Worked trials on a minibinder for a Panacea-domain target

The target is the antitoxin SocA-like Panacea domain-containing protein, from Bacteria.

Target sequence: MKLHKIVYYCQAWSLVWDEKSLFDEEIEAWANGPVVRRLFSYHKGQYSISNISLGNPDALNEKQKETIDSVINYYGDKSAQWLIELTHLEDPWKNVRIGMEPTERGNRIITNESMAEYYSSL

Starting design, a minibinder: QSIFEKILSMSKKEAEEAYKEYSKAVGKKGKGNPNASSEEKFEAILIWAIILLRAQGNTAEELLFNQ

All structures and binding outcomes below are computed predictions; none has been measured.

1. The first incumbent is the starting design. What happens with F4L + A36I, the first in helix 1 and the second in the loop before helix 3? Result: the design is level with the incumbent by the score, so the incumbent stays. F4 packs against the target's Y42, and L4 hardly reaches it. A36 lies on the target's A59, and I36 covers both A59 and D58. A plausible reading is that losing an aromatic ring at 4 offsets the added bulk at 36, but the pair was not separated.

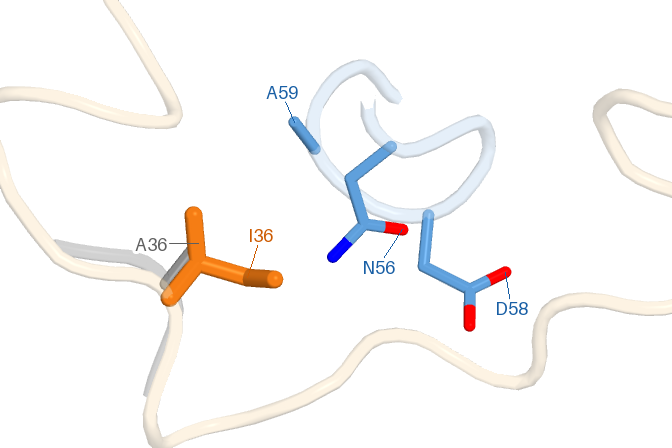
A36I in close-up, with the old side chain gray, the new one orange, and target residues N56, D58 and A59 blue. Dashes in these pictures mark polar contacts in a single prediction; only those that persist from model to model count as bonds in the text.

2. How does the same incumbent take E5D + E43P, in helices 1 and 3? Result: the design is inferior by the score and is dropped. E5 has only a slight contact with the target's Q46, and D5 has no lasting one. E43 packs against the target's Y42, whereas P43 leaves it for I52. Proline cannot supply the backbone N-H that a helix normally uses, so P43 may strain helix 3; that is an inference, since both edits came together.

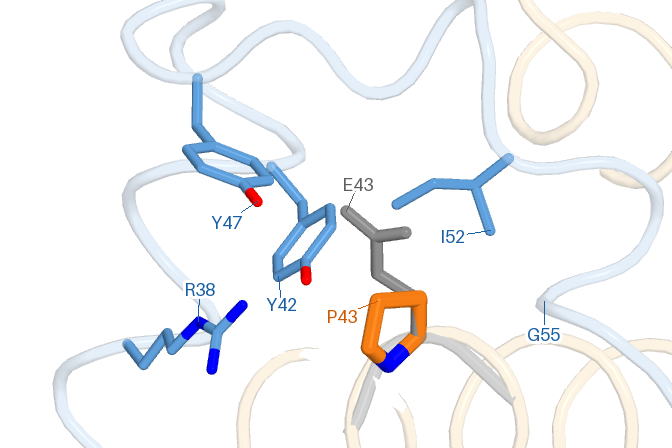
E43P in close-up, with target residues R38, Y42 and I52 among those drawn.

3. What does S38P do at the start of helix 3? Result: by the score there is no clear difference, and the incumbent is kept. S38 hydrogen-bonds to the target's D24, while P38 has only a faint contact with E25. The lost hydrogen bond therefore carries little predicted weight. Proline is usually easier to accommodate in the first turn of a helix than in its middle, which may be why this edit does no visible harm.

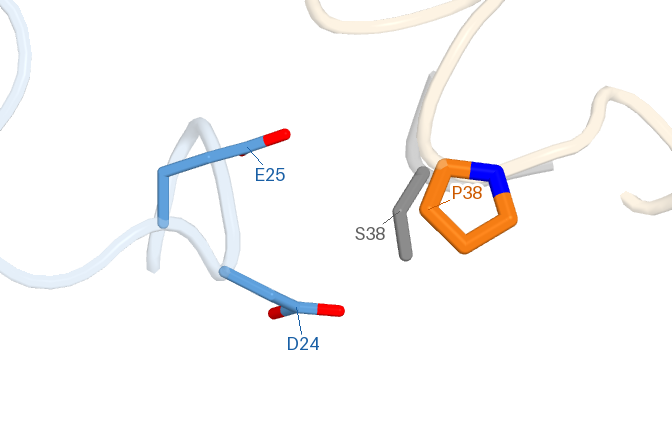
S38P in close-up, with target residues D24 and E25.

4. Next come K41N + F42Y, neighbors in helix 3. Does the pair change the ranking? Result: it does not; the design scores about even and the incumbent remains. Position 41 grazes the target's A59 and L60 with either side chain. F42 sits among F23, E25, V36, R38, L39 and Y42 of the target, and Y42 of the binder keeps four of these, losing R38 and the target's Y42. The ring is preserved, which probably explains why so little changes.

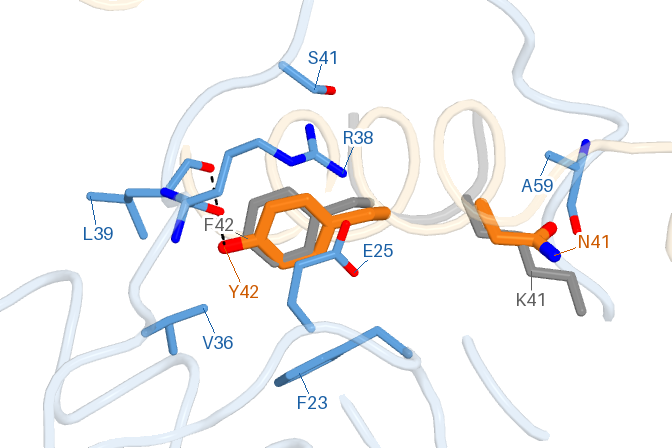
K41N and F42Y in close-up, with target residues F23, E25, V36, R38 and L39 among those drawn.

5. V26I + K31E alter helix 2 and the loop after it. Better, worse or neither? Result: neither, by the score, and the incumbent stands. V26 packs on P57 and K65 of the target; I26 keeps both and adds L60. At 31, lysine and glutamate alike only brush the target's N61, so even a reversed charge has little to act on there. The contacts do not show why the extra packing at 26 brings no visible gain in this pairing.

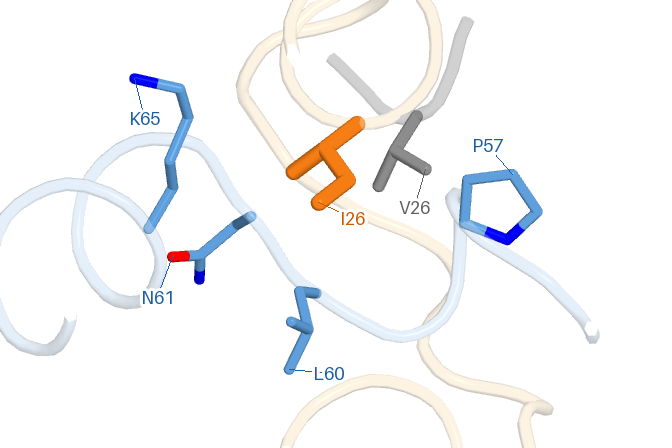
V26I in close-up, with target residues P57, L60, N61 and K65.

6. What follows from E43K + I47N, one turn apart in helix 3? Result: the design is inferior by the score, so neither edit is carried forward. K43 still packs on the target's Y42 and also meets I52. I47 has no lasting target contact, while N47 lightly touches L54 and G55. Elsewhere, K29 and N33 lose their packing on the target's D58. Putting a polar side chain beside L54 may be part of the cost, though the two edits cannot be told apart.

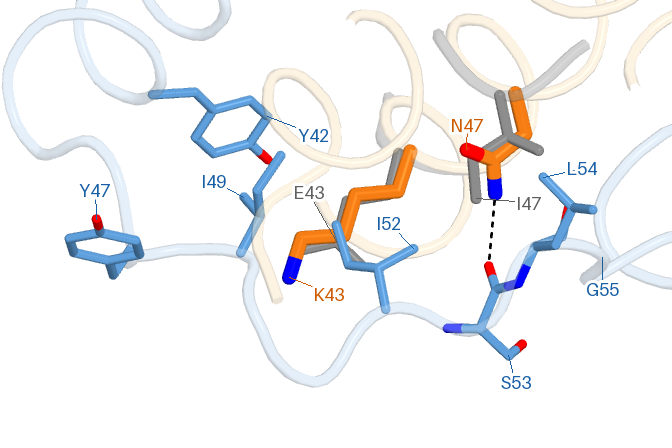
E43K and I47N in close-up, with target residues Y42, I52, L54 and G55 among those drawn.

7. V26I is tried again, now as V26I + Q56R, with position 56 near the end of helix 3. Does this pair do more? Result: no clear change by the score; the incumbent, still the starting design, holds. I26 again adds L60 to P57 and K65. Q56 has loose contacts with I72, N73 and G76 of the target, and R56 forms a salt bridge with D77. That bridge is probably exposed to water, which would limit its worth, but the contacts alone do not settle this.

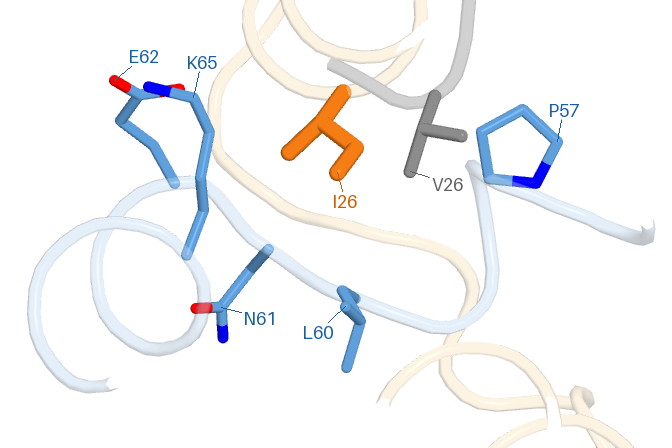
V26I in close-up, with target residues P57, L60, E62 and K65 among those drawn.

8. E5D + W48F pairs an edit in helix 1 with one in the middle of helix 3. How does it rank? Result: the design is superior by the score and becomes the incumbent, carrying D5 and F48 forward. D5 has no lasting target contact. W48 packs on K65, I68 and D69 of the target and hydrogen-bonds to D69; F48 loses the hydrogen bond but keeps all three packing contacts. Perhaps a smaller, fully nonpolar ring suits this spot better, although E5D was not tested alone.

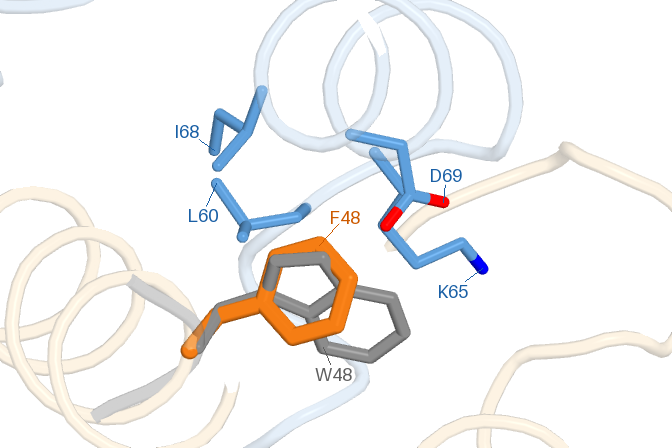
W48F in close-up, with target residues L60, K65, I68 and D69.

9. With D5 and F48 in place, what does E43I do in helix 3? Result: it is on a par with the new incumbent by the score, and is not adopted. E43 packs on the target's Y42, and I43 packs on both Y42 and Y47. S38 also gains a hydrogen bond to D24, and Q67 packs on M1. Trading a charge for a nonpolar side chain next to two tyrosines is reasonable chemistry, yet the added contacts yield no visible advantage.

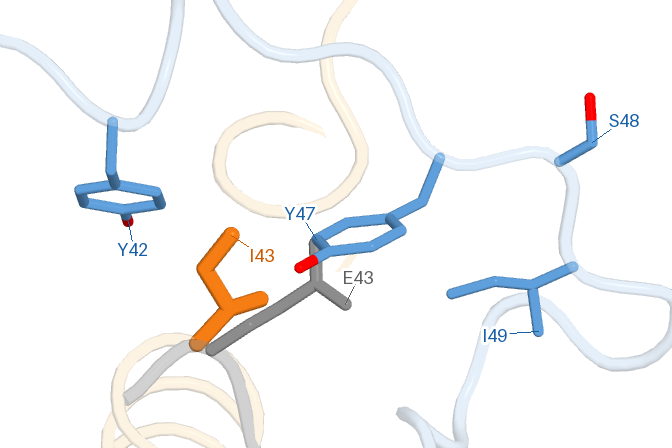
E43I in close-up, with target residues Y42, Y47, S48 and I49.

10. Can larger aromatic side chains serve near the end of the binder, as L53F + L64Y in helices 3 and 4? Result: the design is inferior by the score, and the incumbent is unchanged. L53 packs on I6, I72 and G76 of the target; F53 keeps G76, loses both isoleucines and turns up against K2. Y64 packs on M1, but N58 loses its hydrogen bonds to K2 and to the backbone of G76. The likeliest reason is that the added bulk fits poorly, with the share of each edit unknown.

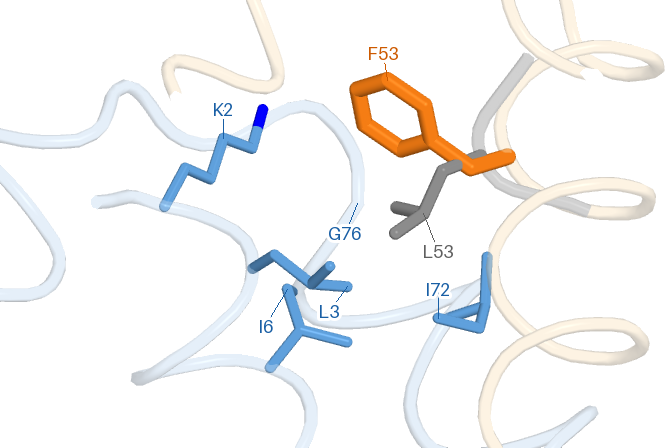
L53F in close-up, with target residues K2, I6, I72 and G76 among those drawn.

11. V26I now stands alone, on the incumbent with D5 and F48. Does it matter this time? Result: yes, the design is superior by the score, and I26 is carried forward. V26 packs on the target's P57 and K65, and I26 adds L60 and N61; S23 also comes to pack on K65. The slightly longer nonpolar side chain probably fills this patch better. Its two earlier pairings showed no clear gain, so the benefit may depend on the other residues present.

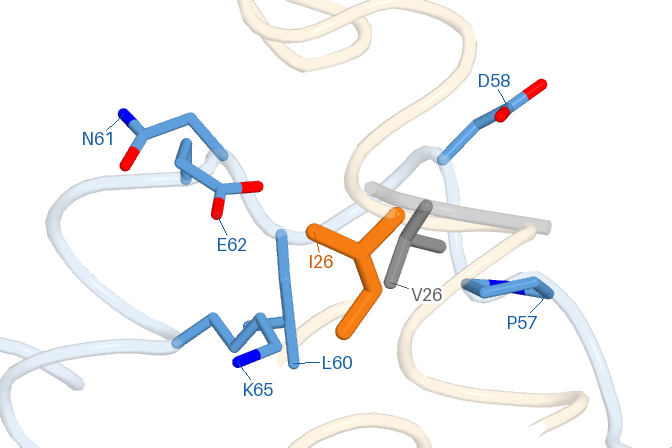
V26I in close-up, with target residues P57, L60, N61 and K65 among those drawn.

12. What does trimming a side chain do, as in L46V in helix 3? Result: the score puts it level with the incumbent, which stays. Both L46 and V46 pack on L39 and Y42 of the target. Elsewhere, K29 gains packing and a salt bridge with D58. Valine is smaller but just as nonpolar, and since it keeps the same neighbors, a small effect is unsurprising.

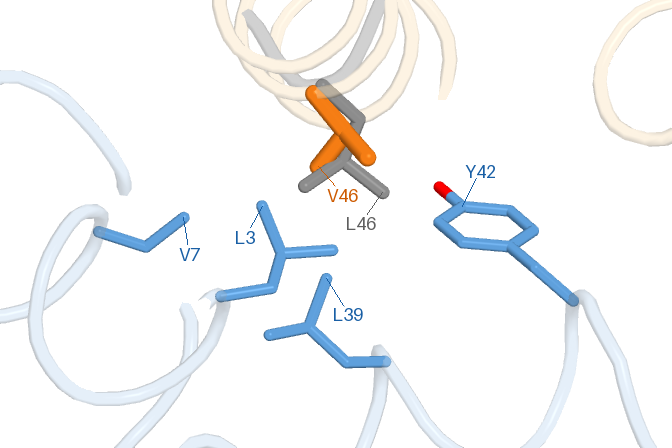
L46V in close-up, with target residues L3, V7, L39 and Y42.

13. I3P + Y19R changes helix 1 and helix 2 at once. Is the interface upset? Result: not visibly; the design is much the same by the score, and the incumbent is retained. I3 packs on the target's L54, and P3 shifts to I49. Y19 packs on and hydrogen-bonds to D69, whereas R19 has no lasting target contact. K29 gains a salt bridge with D58, which may compensate for part of the loss, though the contacts do not prove it.

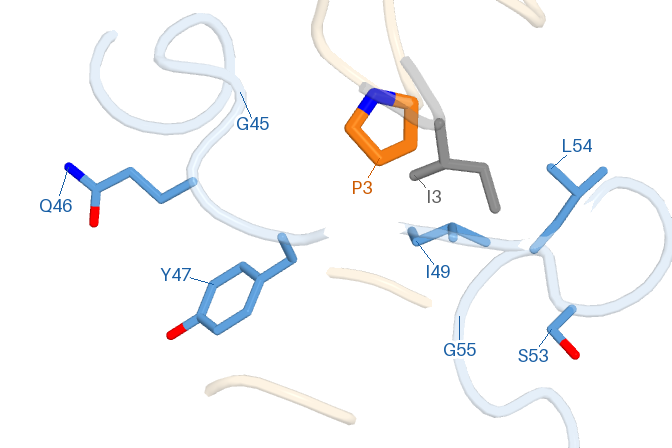
I3P in close-up, with target residues Y47, I49 and L54 among those drawn.

14. And I3V + E43M, in helices 1 and 3? Result: no clear difference by the score, so the incumbent goes on unchanged. V3 packs on the target's L54 just as I3 does. E43 packs on Y42, to which its backbone also hydrogen-bonds; M43 gives up both and packs on Y47. A nonpolar side chain at 43 seems to find one tyrosine or the other, which may keep the balance even.

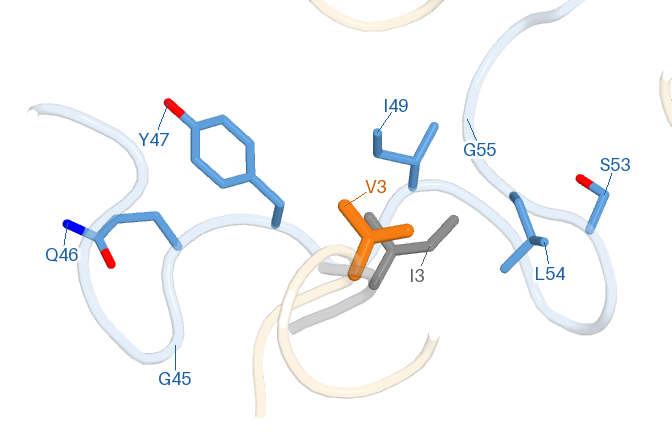
I3V in close-up, with target residues Y47, I49, S53 and L54 among those drawn.

15. K6R + N58Q alters helix 1 and the loop between helices 3 and 4. What is the effect? Result: the design ties with the incumbent by the score and is not taken up. R6 hydrogen-bonds to the backbone of the target's I52, which K6 only skims. Q58 keeps the hydrogen bond to K2 but replaces the one to the backbone of G76 with packing, and Q56 loses its hydrogen bond to the backbone of I72. Gains and losses of similar kind probably cancel.

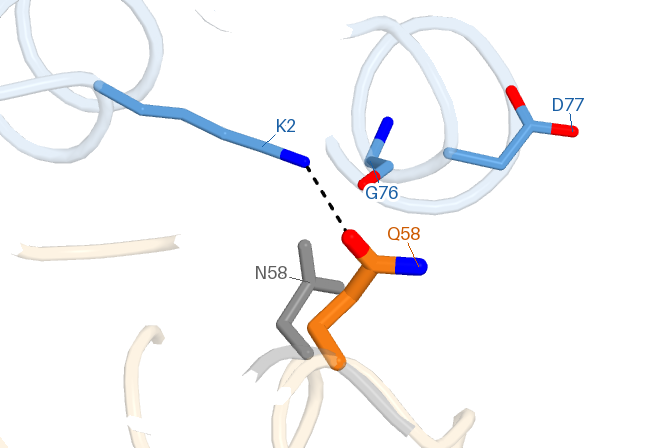
N58Q in close-up, with target residues K2, G76 and D77.

16. Position 3 comes up once more, with I3L alone. Does leucine rank differently from isoleucine? Result: not discernibly, by the score, and the incumbent keeps I3. Where I3 packs on the target's L54, L3 packs on I49, S53 and L54, and K29 also comes to pack on D58. The two side chains are equal in size and both nonpolar, which fits the small effect.

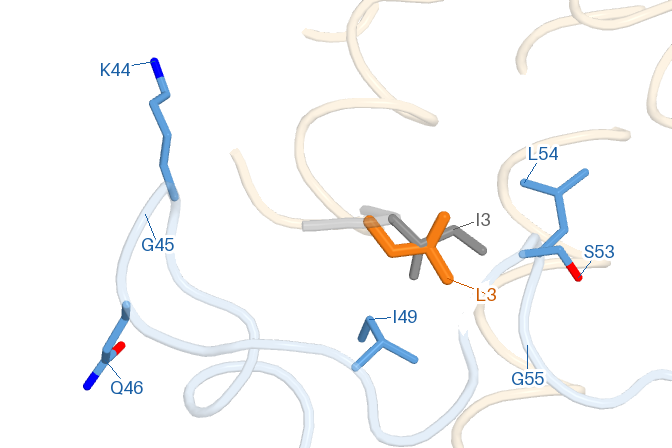
I3L in close-up, with target residues I49, S53 and L54 among those drawn.

17. What of K31N, in the loop after helix 2? Result: the design is indistinguishable from the incumbent by the score, and K31 remains. Both lysine and asparagine make only slight contact with the target's N61. With so little contact to begin with, the loss of a charge would be expected to matter little.

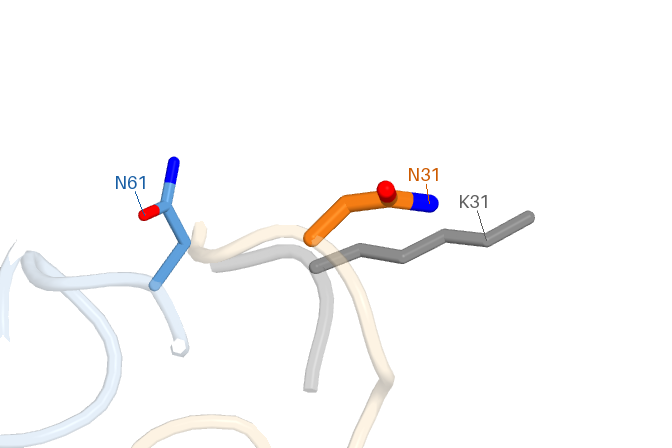
K31N in close-up, with target residue N61.

18. Last, G27E + L52H puts more polar side chains into helices 2 and 3. How does the pair fare against the incumbent with D5, I26 and F48? Result: it is superior by the score, and both edits are kept. G27 only grazes the target's E62; E27 packs on E62 and K65 and forms a salt bridge with K65. H52 keeps the packing of L52 on D69 and I72 and adds hydrogen bonds to D69 and N73. Better-matched charge and polarity may be the reason, but neither edit was isolated.

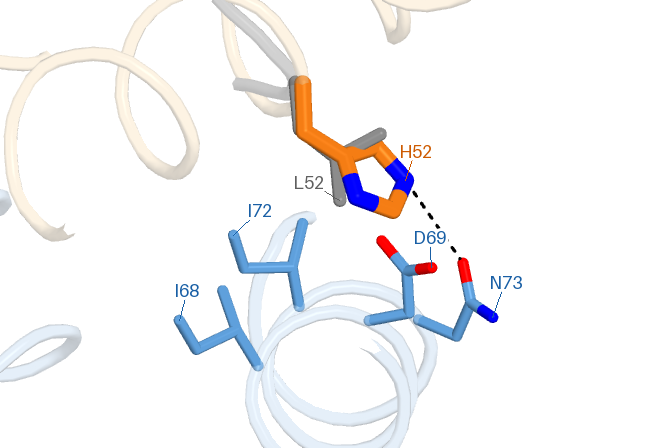
L52H in close-up, with target residues I68, D69, I72 and N73.

The overall best is the design from this last trial, which differs from the start by E5D, V26I, G27E, W48F and L52H. By the score it is far superior to the starting design.

Final design: QSIFDKILSMSKKEAEEAYKEYSKAIEKKGKGNPNASSEEKFEAILIFAIIHLRAQGNTAEELLFNQ

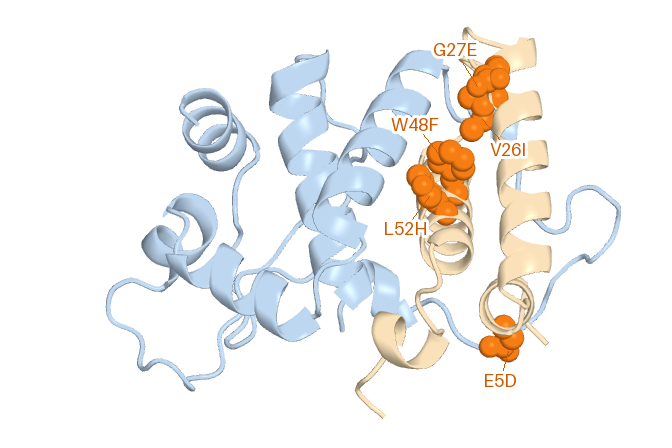
The whole final complex, with the target pale blue, the binder pale orange, and the side chains that differ from the start shown as orange spheres.

What does this target want from a binder? The predictions favor nonpolar side chains in the middle of the interface: isoleucine at 26 against P57, L60, N61 and K65, and an aromatic ring at 42 in the pocket formed by F23, E25, V36, R38, L39 and Y42. Phenylalanine at 48 and leucine at 53 fit the same pattern, though their evidence comes from paired edits. Around K65, D69 and N73, polar partners appear useful, with glutamate at 27 and histidine at 52, again tested only together. Positions 3 and 46 accept nonpolar side chains of similar size, and 31 tolerates wide changes because it hardly meets the target. At 43, isoleucine and methionine make no clear difference, while the designs with proline or lysine there rank lower, each alongside a second edit. The predictions therefore advise against proline within helix 3, against a polar side chain at 47 facing L54, and against extra aromatic bulk at 53 and 64 together, with the same doubt about which edit is to blame. They also caution against counting contacts: a new salt bridge at 56 or a lost hydrogen bond at 38 leaves the ranking unchanged.